Scientist: The target is bacterial endonuclease III: MTPAAATWSRPAPRRVRAIRDRLRTMYGRPIAPPHRRPLDELVLTVLSQSTNDRNRDVAYLRLTRALPTWEAVRDAPVSVVEEAIRPGGISKVKSARIQAILRAIGDPLSLDDLASMSVADAQRELCALPGVGRKTAACVLCFAFGMHDVPVDTHVSRVGSRLHLFRPKAGFEEMHDTMLALTPEGQALELHVNLLRHGRRTCHARIPDCASCALRRMCPERRG

The starting minibinder is: MTIEEKAEILDEFRDIYENTPEENLEAAVKKFKATLTPEEVEFVKSSSLEGPAMTFVKKVLSE

The predicted pose of the binder on its target:
Amino acid sequence: MTPAAATWSRPAPRRVRAIRDRLRTMYGRPIAPPHRRPLDELVLTVLSQSTNDRNRDVAYLRLTRALPTWEAVRDAPVSVVEEAIRPGGISKVKSARIQAILRAIGDPLSLDDLASMSVADAQRELCALPGVGRKTAACVLCFAFGMHDVPVDTHVSRVGSRLHLFRPKAGFEEMHDTMLALTPEGQALELHVNLLRHGRRTCHARIPDCASCALRRMCPERRG
Amino acid sequence: MTIEEKAEILDEFRDIYENTPEENLEAAVKKFKATLTPEEVEFVKSSSLEGPAMTFVKKVLSE
């Protein structure tokens, strides 16, 4: 293997379609209508930082029991929000961030206007919110609105990097730009879910199960 | 239901989604559904907790 073999160019659409198709053989074709709860998605994404799914869910359930509307969450003393979400960890940072986001959205407390924007404009609006980056914006746009944006978490990043979908030194913002460019229209949710499943079930961080991987024959980083 | 009980139900559905082979996934969700009360099933269906696992689970529970 030579340094020239590590030279990256953007994959051809045919290669991306082949990856999609092979992932379908392993994980199926996920179907989900947009859930239309963008504020919920924003808050859940903040609560997901540096924690596990169980603790995130407990934090979310405690928060919405204590403060049943997002206006109540926005307007409560920060100590009330912090205490409610304590099981999710780093609750001082998260409570301040949640309230800062909700206050920046303002009154009316609604993101419904994003539905009528281009993806680029909606991304810009969301990323203007305090501490909201491309991954959080992509989660809102993809899951709540059904828009053409692909969240890049650590699993999508790892799998995509091993498949050479990304430039070797790309940061997460560039990875999101790349996924948006590479993903066929209407398939953002499917590709995200199946790349995530692949990272969790097969293409593990330390010891990927390449023997079980349907992408093995086309994967430049395959082991074995 | 307590928050802990709600979280346990969600956690079990996520474990099923994460650990069950594709060809058995729908059946495993239905099998776990059968252990739940109608109130518990409705909690999951109406939950604002989304994401890939819950998207799949809600689809199956609605069938």

Colleague: Every structure and outcome here is computed, with nothing measured in a lab.

Scientist: Consider Arg14→Ala + Lys58→Trp in the binder. Does it raise, lower or preserve binding?

Colleague: Lowers it, by prediction, leaving no reliable placement. Arg14, in the binder's first helix, forms salt bridges with target Asp53 and Asp57, which alanine cannot do. Tryptophan removes a like-charge pairing with target Arg37 but adds bulk. Either substitution could be responsible.

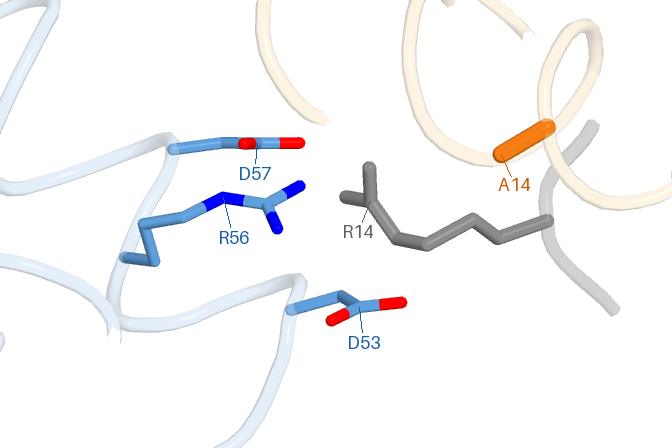
Arg14→Ala near target Asp53, Arg56 and Asp57, with the old side chain gray, the new one orange and target residues blue. Here and below, any dashes link polar atoms that lie close in one sampled model; the description keeps to bonds found in a majority of the models.

Scientist: I'm worried Ile3→Leu + Glu50→Met might wreck binding. Should I be?

Colleague: No, predicted binding is about unchanged, so the reference stays. Leucine keeps isoleucine's contacts with target Leu61, Arg62 and Arg65, losing Val58. Methionine, in the binder's loop, still rests against target His35 but gives up the salt bridge to Arg37, which therefore seems dispensable.

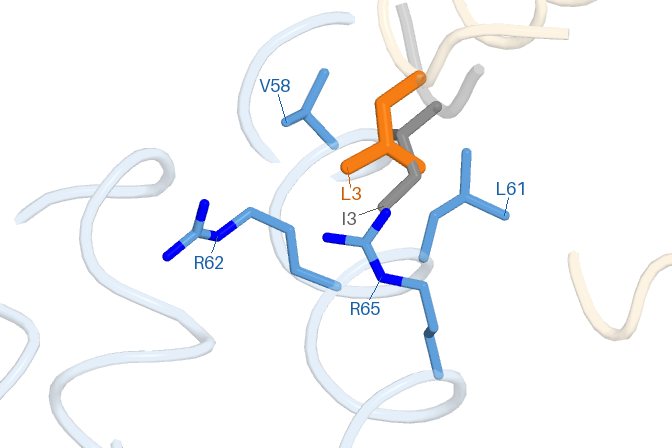
Ile3→Leu beside target Val58, Leu61, Arg62 and Arg65.

Scientist: Would Leu10→Ile + Arg14→Lys strengthen the grip?

Colleague: No, the modelled grip stays roughly where it is, and neither is kept. Isoleucine only grazes target Asp57, which leucine lies against. Lysine loses target Asp53 but retains the Asp57 salt bridge, so a positive charge here may suffice.

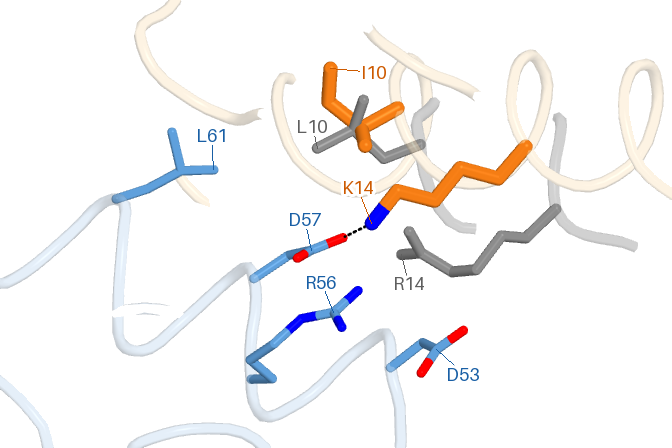
Leu10→Ile + Arg14→Lys near target Asp53, Arg56, Asp57 and Leu61.

Scientist: Would Leu10→Glu + Tyr17→Arg compromise the hold?

Colleague: Yes, severely in the prediction, with no dependable binding arrangement. Glutamate would put negative charge beside target Asp57. Tyr17 lies against target Arg197 and hydrogen-bonds to it, so arginine there would face another positive charge. Repulsion is plausible at both sites.

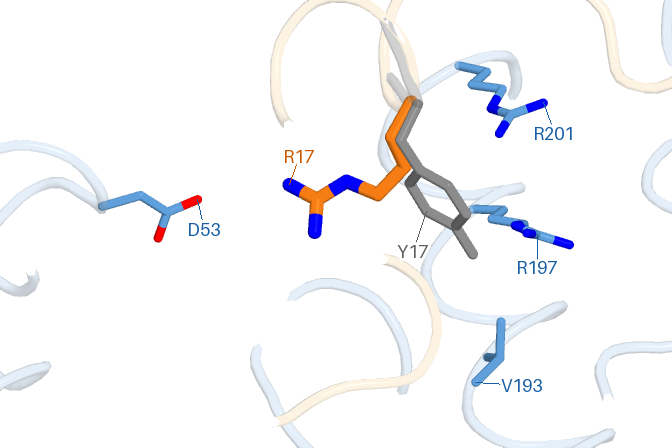
Tyr17→Arg overlaid on the reference pose, near target Asp53, Val193, Arg197 and Arg201.

Scientist: How does Ser48→Gly compare with the reference?

Colleague: It is predicted to outperform it, and becomes the new reference. This loop serine touches target Arg37 and hydrogen-bonds to Asp40 and Tyr60, while glycine only brushes those and Leu44. The contacts don't explain the gain; perhaps glycine lets the loop settle more comfortably.

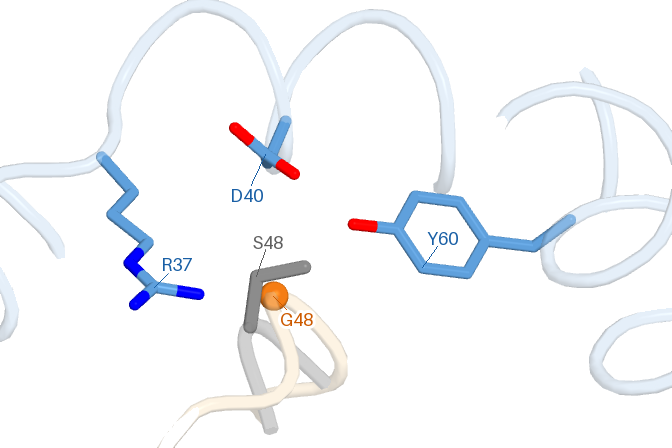
Ser48→Gly beside target Arg37, Asp40 and Tyr60.

Scientist: With Glu22→Ala + Ser47→Asp, would you call the binder stronger or weaker?

Colleague: Much weaker, as computed, and its position becomes uncertain. Glu22, in the second helix, meets target Tyr27 and Gly28 and forms a salt bridge with Arg197, a bond alanine cannot make. Ser47 has a backbone hydrogen bond with target Arg37, and aspartate might disturb that loop. Their effects can't be separated.

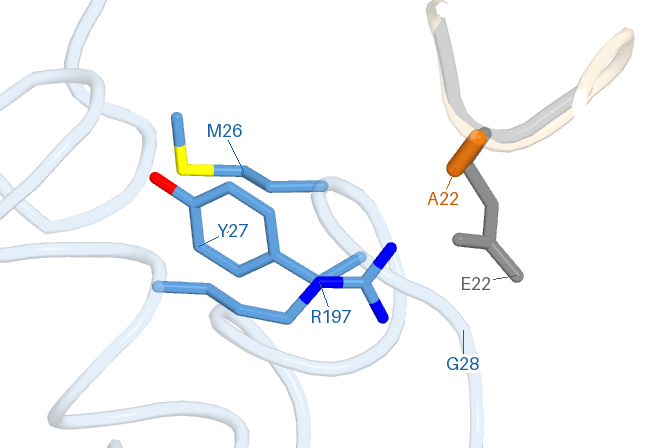
Glu22→Ala overlaid on the reference pose, near target Tyr27, Gly28 and Arg197.

Scientist: Consider Glu22→Gln + Leu49→Val. Does binding rise, fall or hold?

Colleague: It is predicted to rise, and both enter the reference. Glutamine stays against target Tyr27 and Gly28 and swaps the Arg197 salt bridge for a hydrogen bond, so a neutral polar partner appears adequate. The smaller valine keeps the loop touching target Asp57 and Tyr60 but loses Leu44. Neither earns the credit alone.

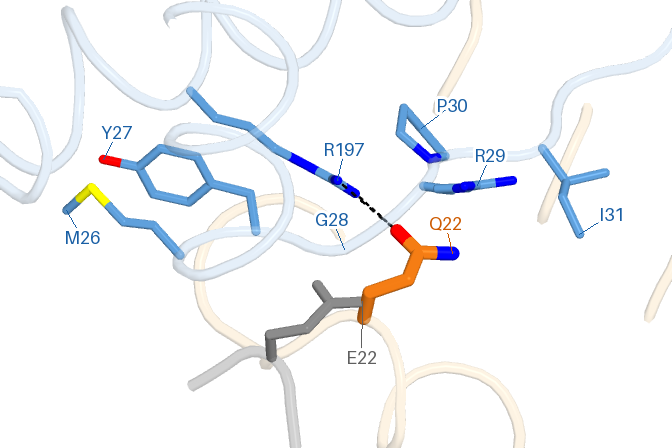
Glu22→Gln near target Tyr27, Gly28, Arg29 and Arg197.

Scientist: Should I worry that Ala7→Gly might wreck binding?

Colleague: Yes, predicted binding worsens sharply, and no convincing complex emerges. Ala7 makes only light contact with target Arg54, Val58 and Leu61, but it sits within the first helix. Glycine favors helices far less than alanine, so it may loosen this whole binding surface.

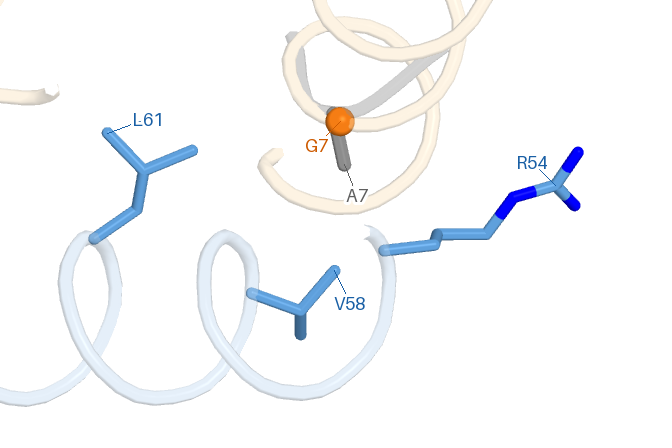
Ala7→Gly facing target Arg54, Val58 and Leu61.

Scientist: Would Gln22→Glu + Ser47→Ala tighten the grip?

Colleague: No, the computed grip weakens. The restored glutamate forms salt bridges with target Arg197 and Arg201 but loses Gly28, while alanine preserves the backbone hydrogen bond with target Arg37. Added salt bridges don't guarantee improvement, though the cost could come from either substitution.

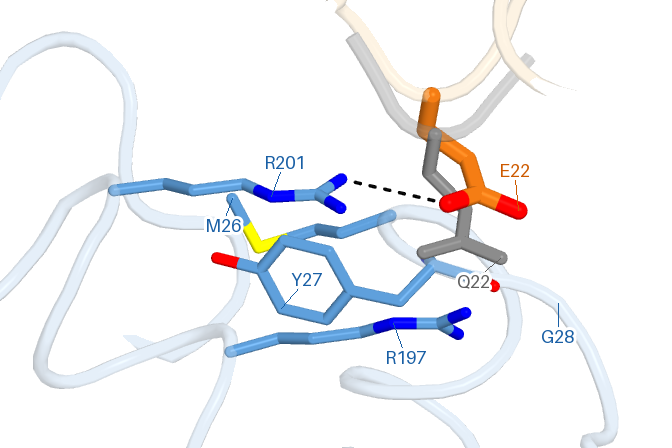
Gln22→Glu with the old binder overlaid on the new pose, near target Tyr27, Gly28, Arg197 and Arg201.

Scientist: Is Ala7→Trp + Arg14→Asn likely to compromise the hold?

Colleague: Yes, a large loss is predicted, with no trustworthy placement. Tryptophan may be too big for alanine's space beside target Arg54, Val58 and Leu61. Asparagine removes the charge that pairs with target Asp53 and Asp57. That fits the earlier results at position 14, although none isolates it.

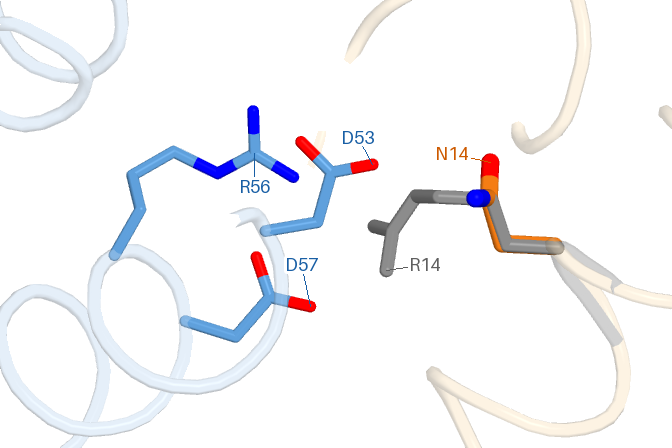
Arg14→Asn overlaid on the reference pose, near target Asp53, Arg56 and Asp57.

Scientist: Evaluate Leu10→Asn + Tyr17→Asn against the reference.

Colleague: It falls far short in the prediction, and its docking is unresolved. Leucine lies against target Asp57 and tyrosine against Arg197. Asparagine is neutral, so repulsion alone can't explain both mutants at these positions. Losing nonpolar bulk from the first helix could.

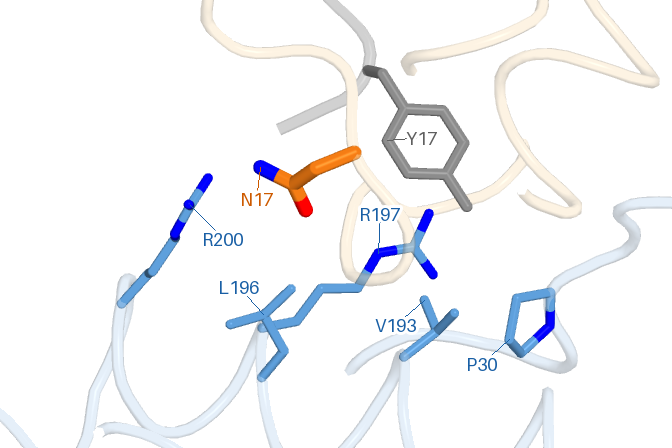
Tyr17→Asn overlaid on the reference pose, near target Pro30, Val193, Leu196, Arg197 and Arg200.

Scientist: Would Gln22→Ile + Phe43→Met make a stronger or weaker binder?

Colleague: Weaker, by prediction. Isoleucine keeps target Tyr27 and Gly28 but cannot hydrogen-bond to Arg197. Phe43, in the third helix, rests on target Leu61, whereas methionine finds no lasting contact. The salt bridge from binder Glu4 to target Arg54 also disappears, and any of these losses could contribute.

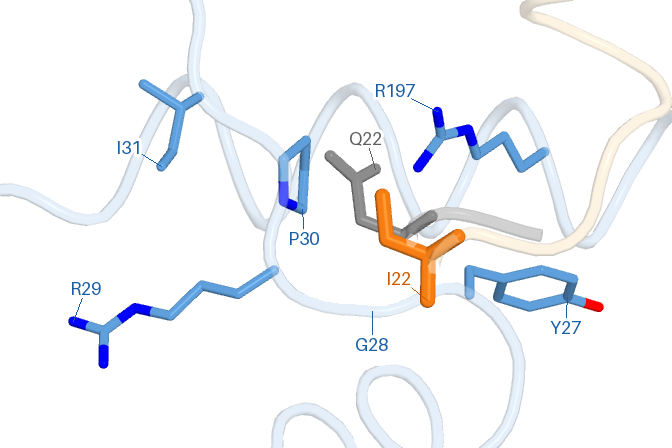
Gln22→Ile near target Tyr27, Gly28, Ile31 and Arg197.

Scientist: Consider Leu25→Ala + Pro52→Gly. What happens to binding?

Colleague: It is predicted to drop. Position 25 loses its faint contact with target Arg197. Pro52, in the fourth helix, nestles against target Phe143 and Val193, while glycine merely skims Val193. Losing that hydrophobic fit is a plausible cause, though removing leucine could also loosen the binder's fold.

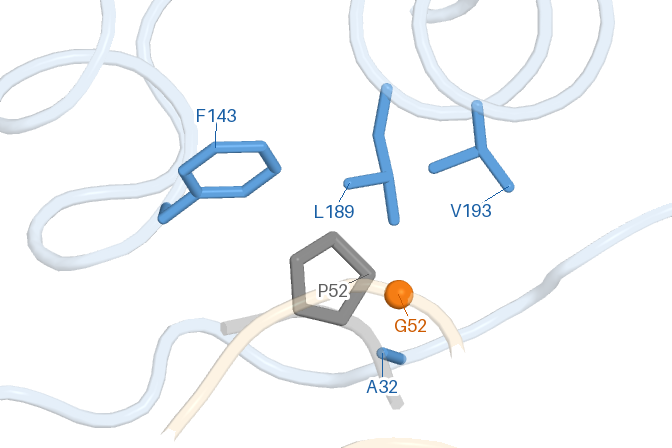
Pro52→Gly near target Ala32, Phe143, Leu189 and Val193.

Scientist: I'm worried about Glu4→Ser + Phe56→Tyr. Should I be?

Colleague: Yes, modelled binding is far worse, without a credible bound position. Serine cannot reproduce Glu4's salt bridge with target Arg54. Phe56 lightly touches target Ile31, and tyrosine would bring a polar hydroxyl toward that nonpolar residue. Which matters more is unclear.

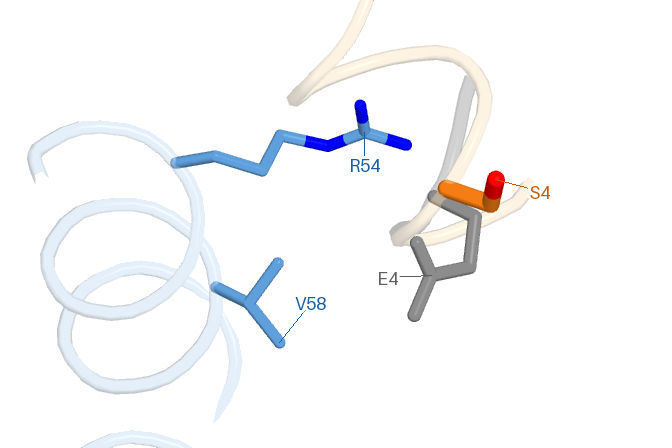
Glu4→Ser overlaid on the reference pose, near target Arg54 and Val58.

Scientist: Would Phe43→Leu + Lys59→Glu strengthen the grip?

Colleague: No, it is expected to weaken it. Glutamate makes fuller contact with target Pro33 than lysine does, but leucine fails to stay against target Leu61. As with methionine there, binder Glu4 also loses its salt bridge to target Arg54. The phenyl ring may help seat the binder, though both mutants carry another substitution.

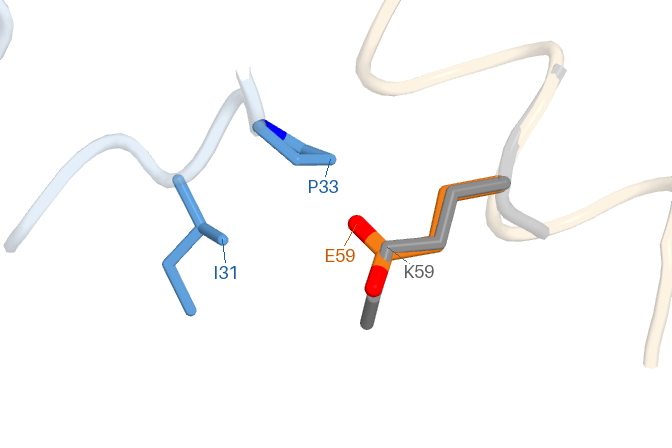
Lys59→Glu beside target Ile31 and Pro33.

Scientist: Would Asp11→Glu + Thr55→Ser compromise the hold?

Colleague: Unlikely; the predicted hold tightens greatly, and both are kept. In the reference, Asp11 touches target Arg54 without a salt bridge, and the longer glutamate makes one. Serine keeps threonine's contacts with target Ala32 and Pro33 and adds a hydrogen bond to Pro33's backbone. Binder Phe56 also settles against target Ile31, while Tyr17 lets go of target Arg197. Either substitution, or both, may drive the gain.

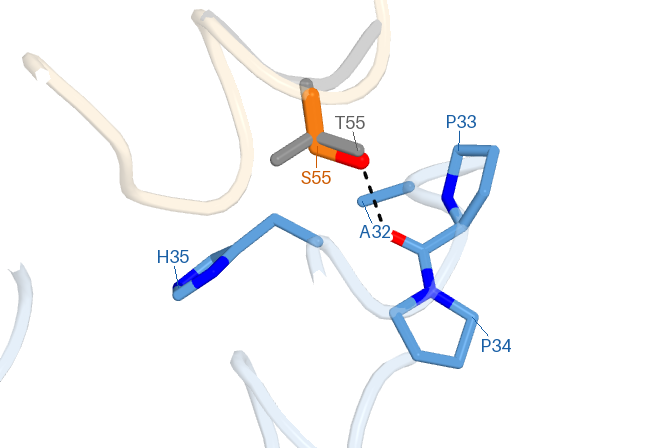
Thr55→Ser beside target Ala32, Pro33, Pro34 and His35.

Scientist: Which design is best overall?

Colleague: That last mutant, carrying Asp11→Glu + Glu22→Gln + Ser48→Gly + Leu49→Val + Thr55→Ser. It is predicted to bind far better than the start, with a confidently modelled interface: MTIEEKAEILEEFRDIYENTPQENLEAAVKKFKATLTPEEVEFVKSSGVEGPAMSFVKKVLSE

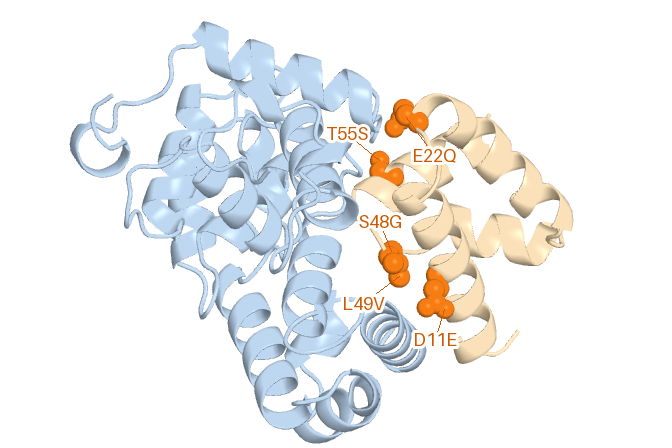
The final complex, with the target pale blue, the binder pale orange and side chains that differ from the start as orange spheres.

Scientist: So what does this target want from a binder?

Colleague: The predictions favor a first helix with complementary charges: glutamate at binder position 11 for target Arg54, a positive side chain at 14 for Asp53 and Asp57, and Glu18 for Arg200. Alongside these, they favor alanine at 7 and branched nonpolar residues at 3 and 10. Position 22 seems to suit glutamine, hydrogen-bonding to target Arg197.

They also favor Phe43 against target Leu61, glycine at 48 and valine at 49 near target Tyr60, and Pro52 against target Phe143, Leu189 and Val193. Binder Ser55 and Phe56 engage the target loop from Ile31 to Pro33.

They argue against glycine at 7, and less directly against bulk there, polar residues at 10, an uncharged 14, or replacing Glu4, Tyr17, Phe43 or Pro52. Most of that advice rests on paired substitutions, so the individual preferences remain inferences.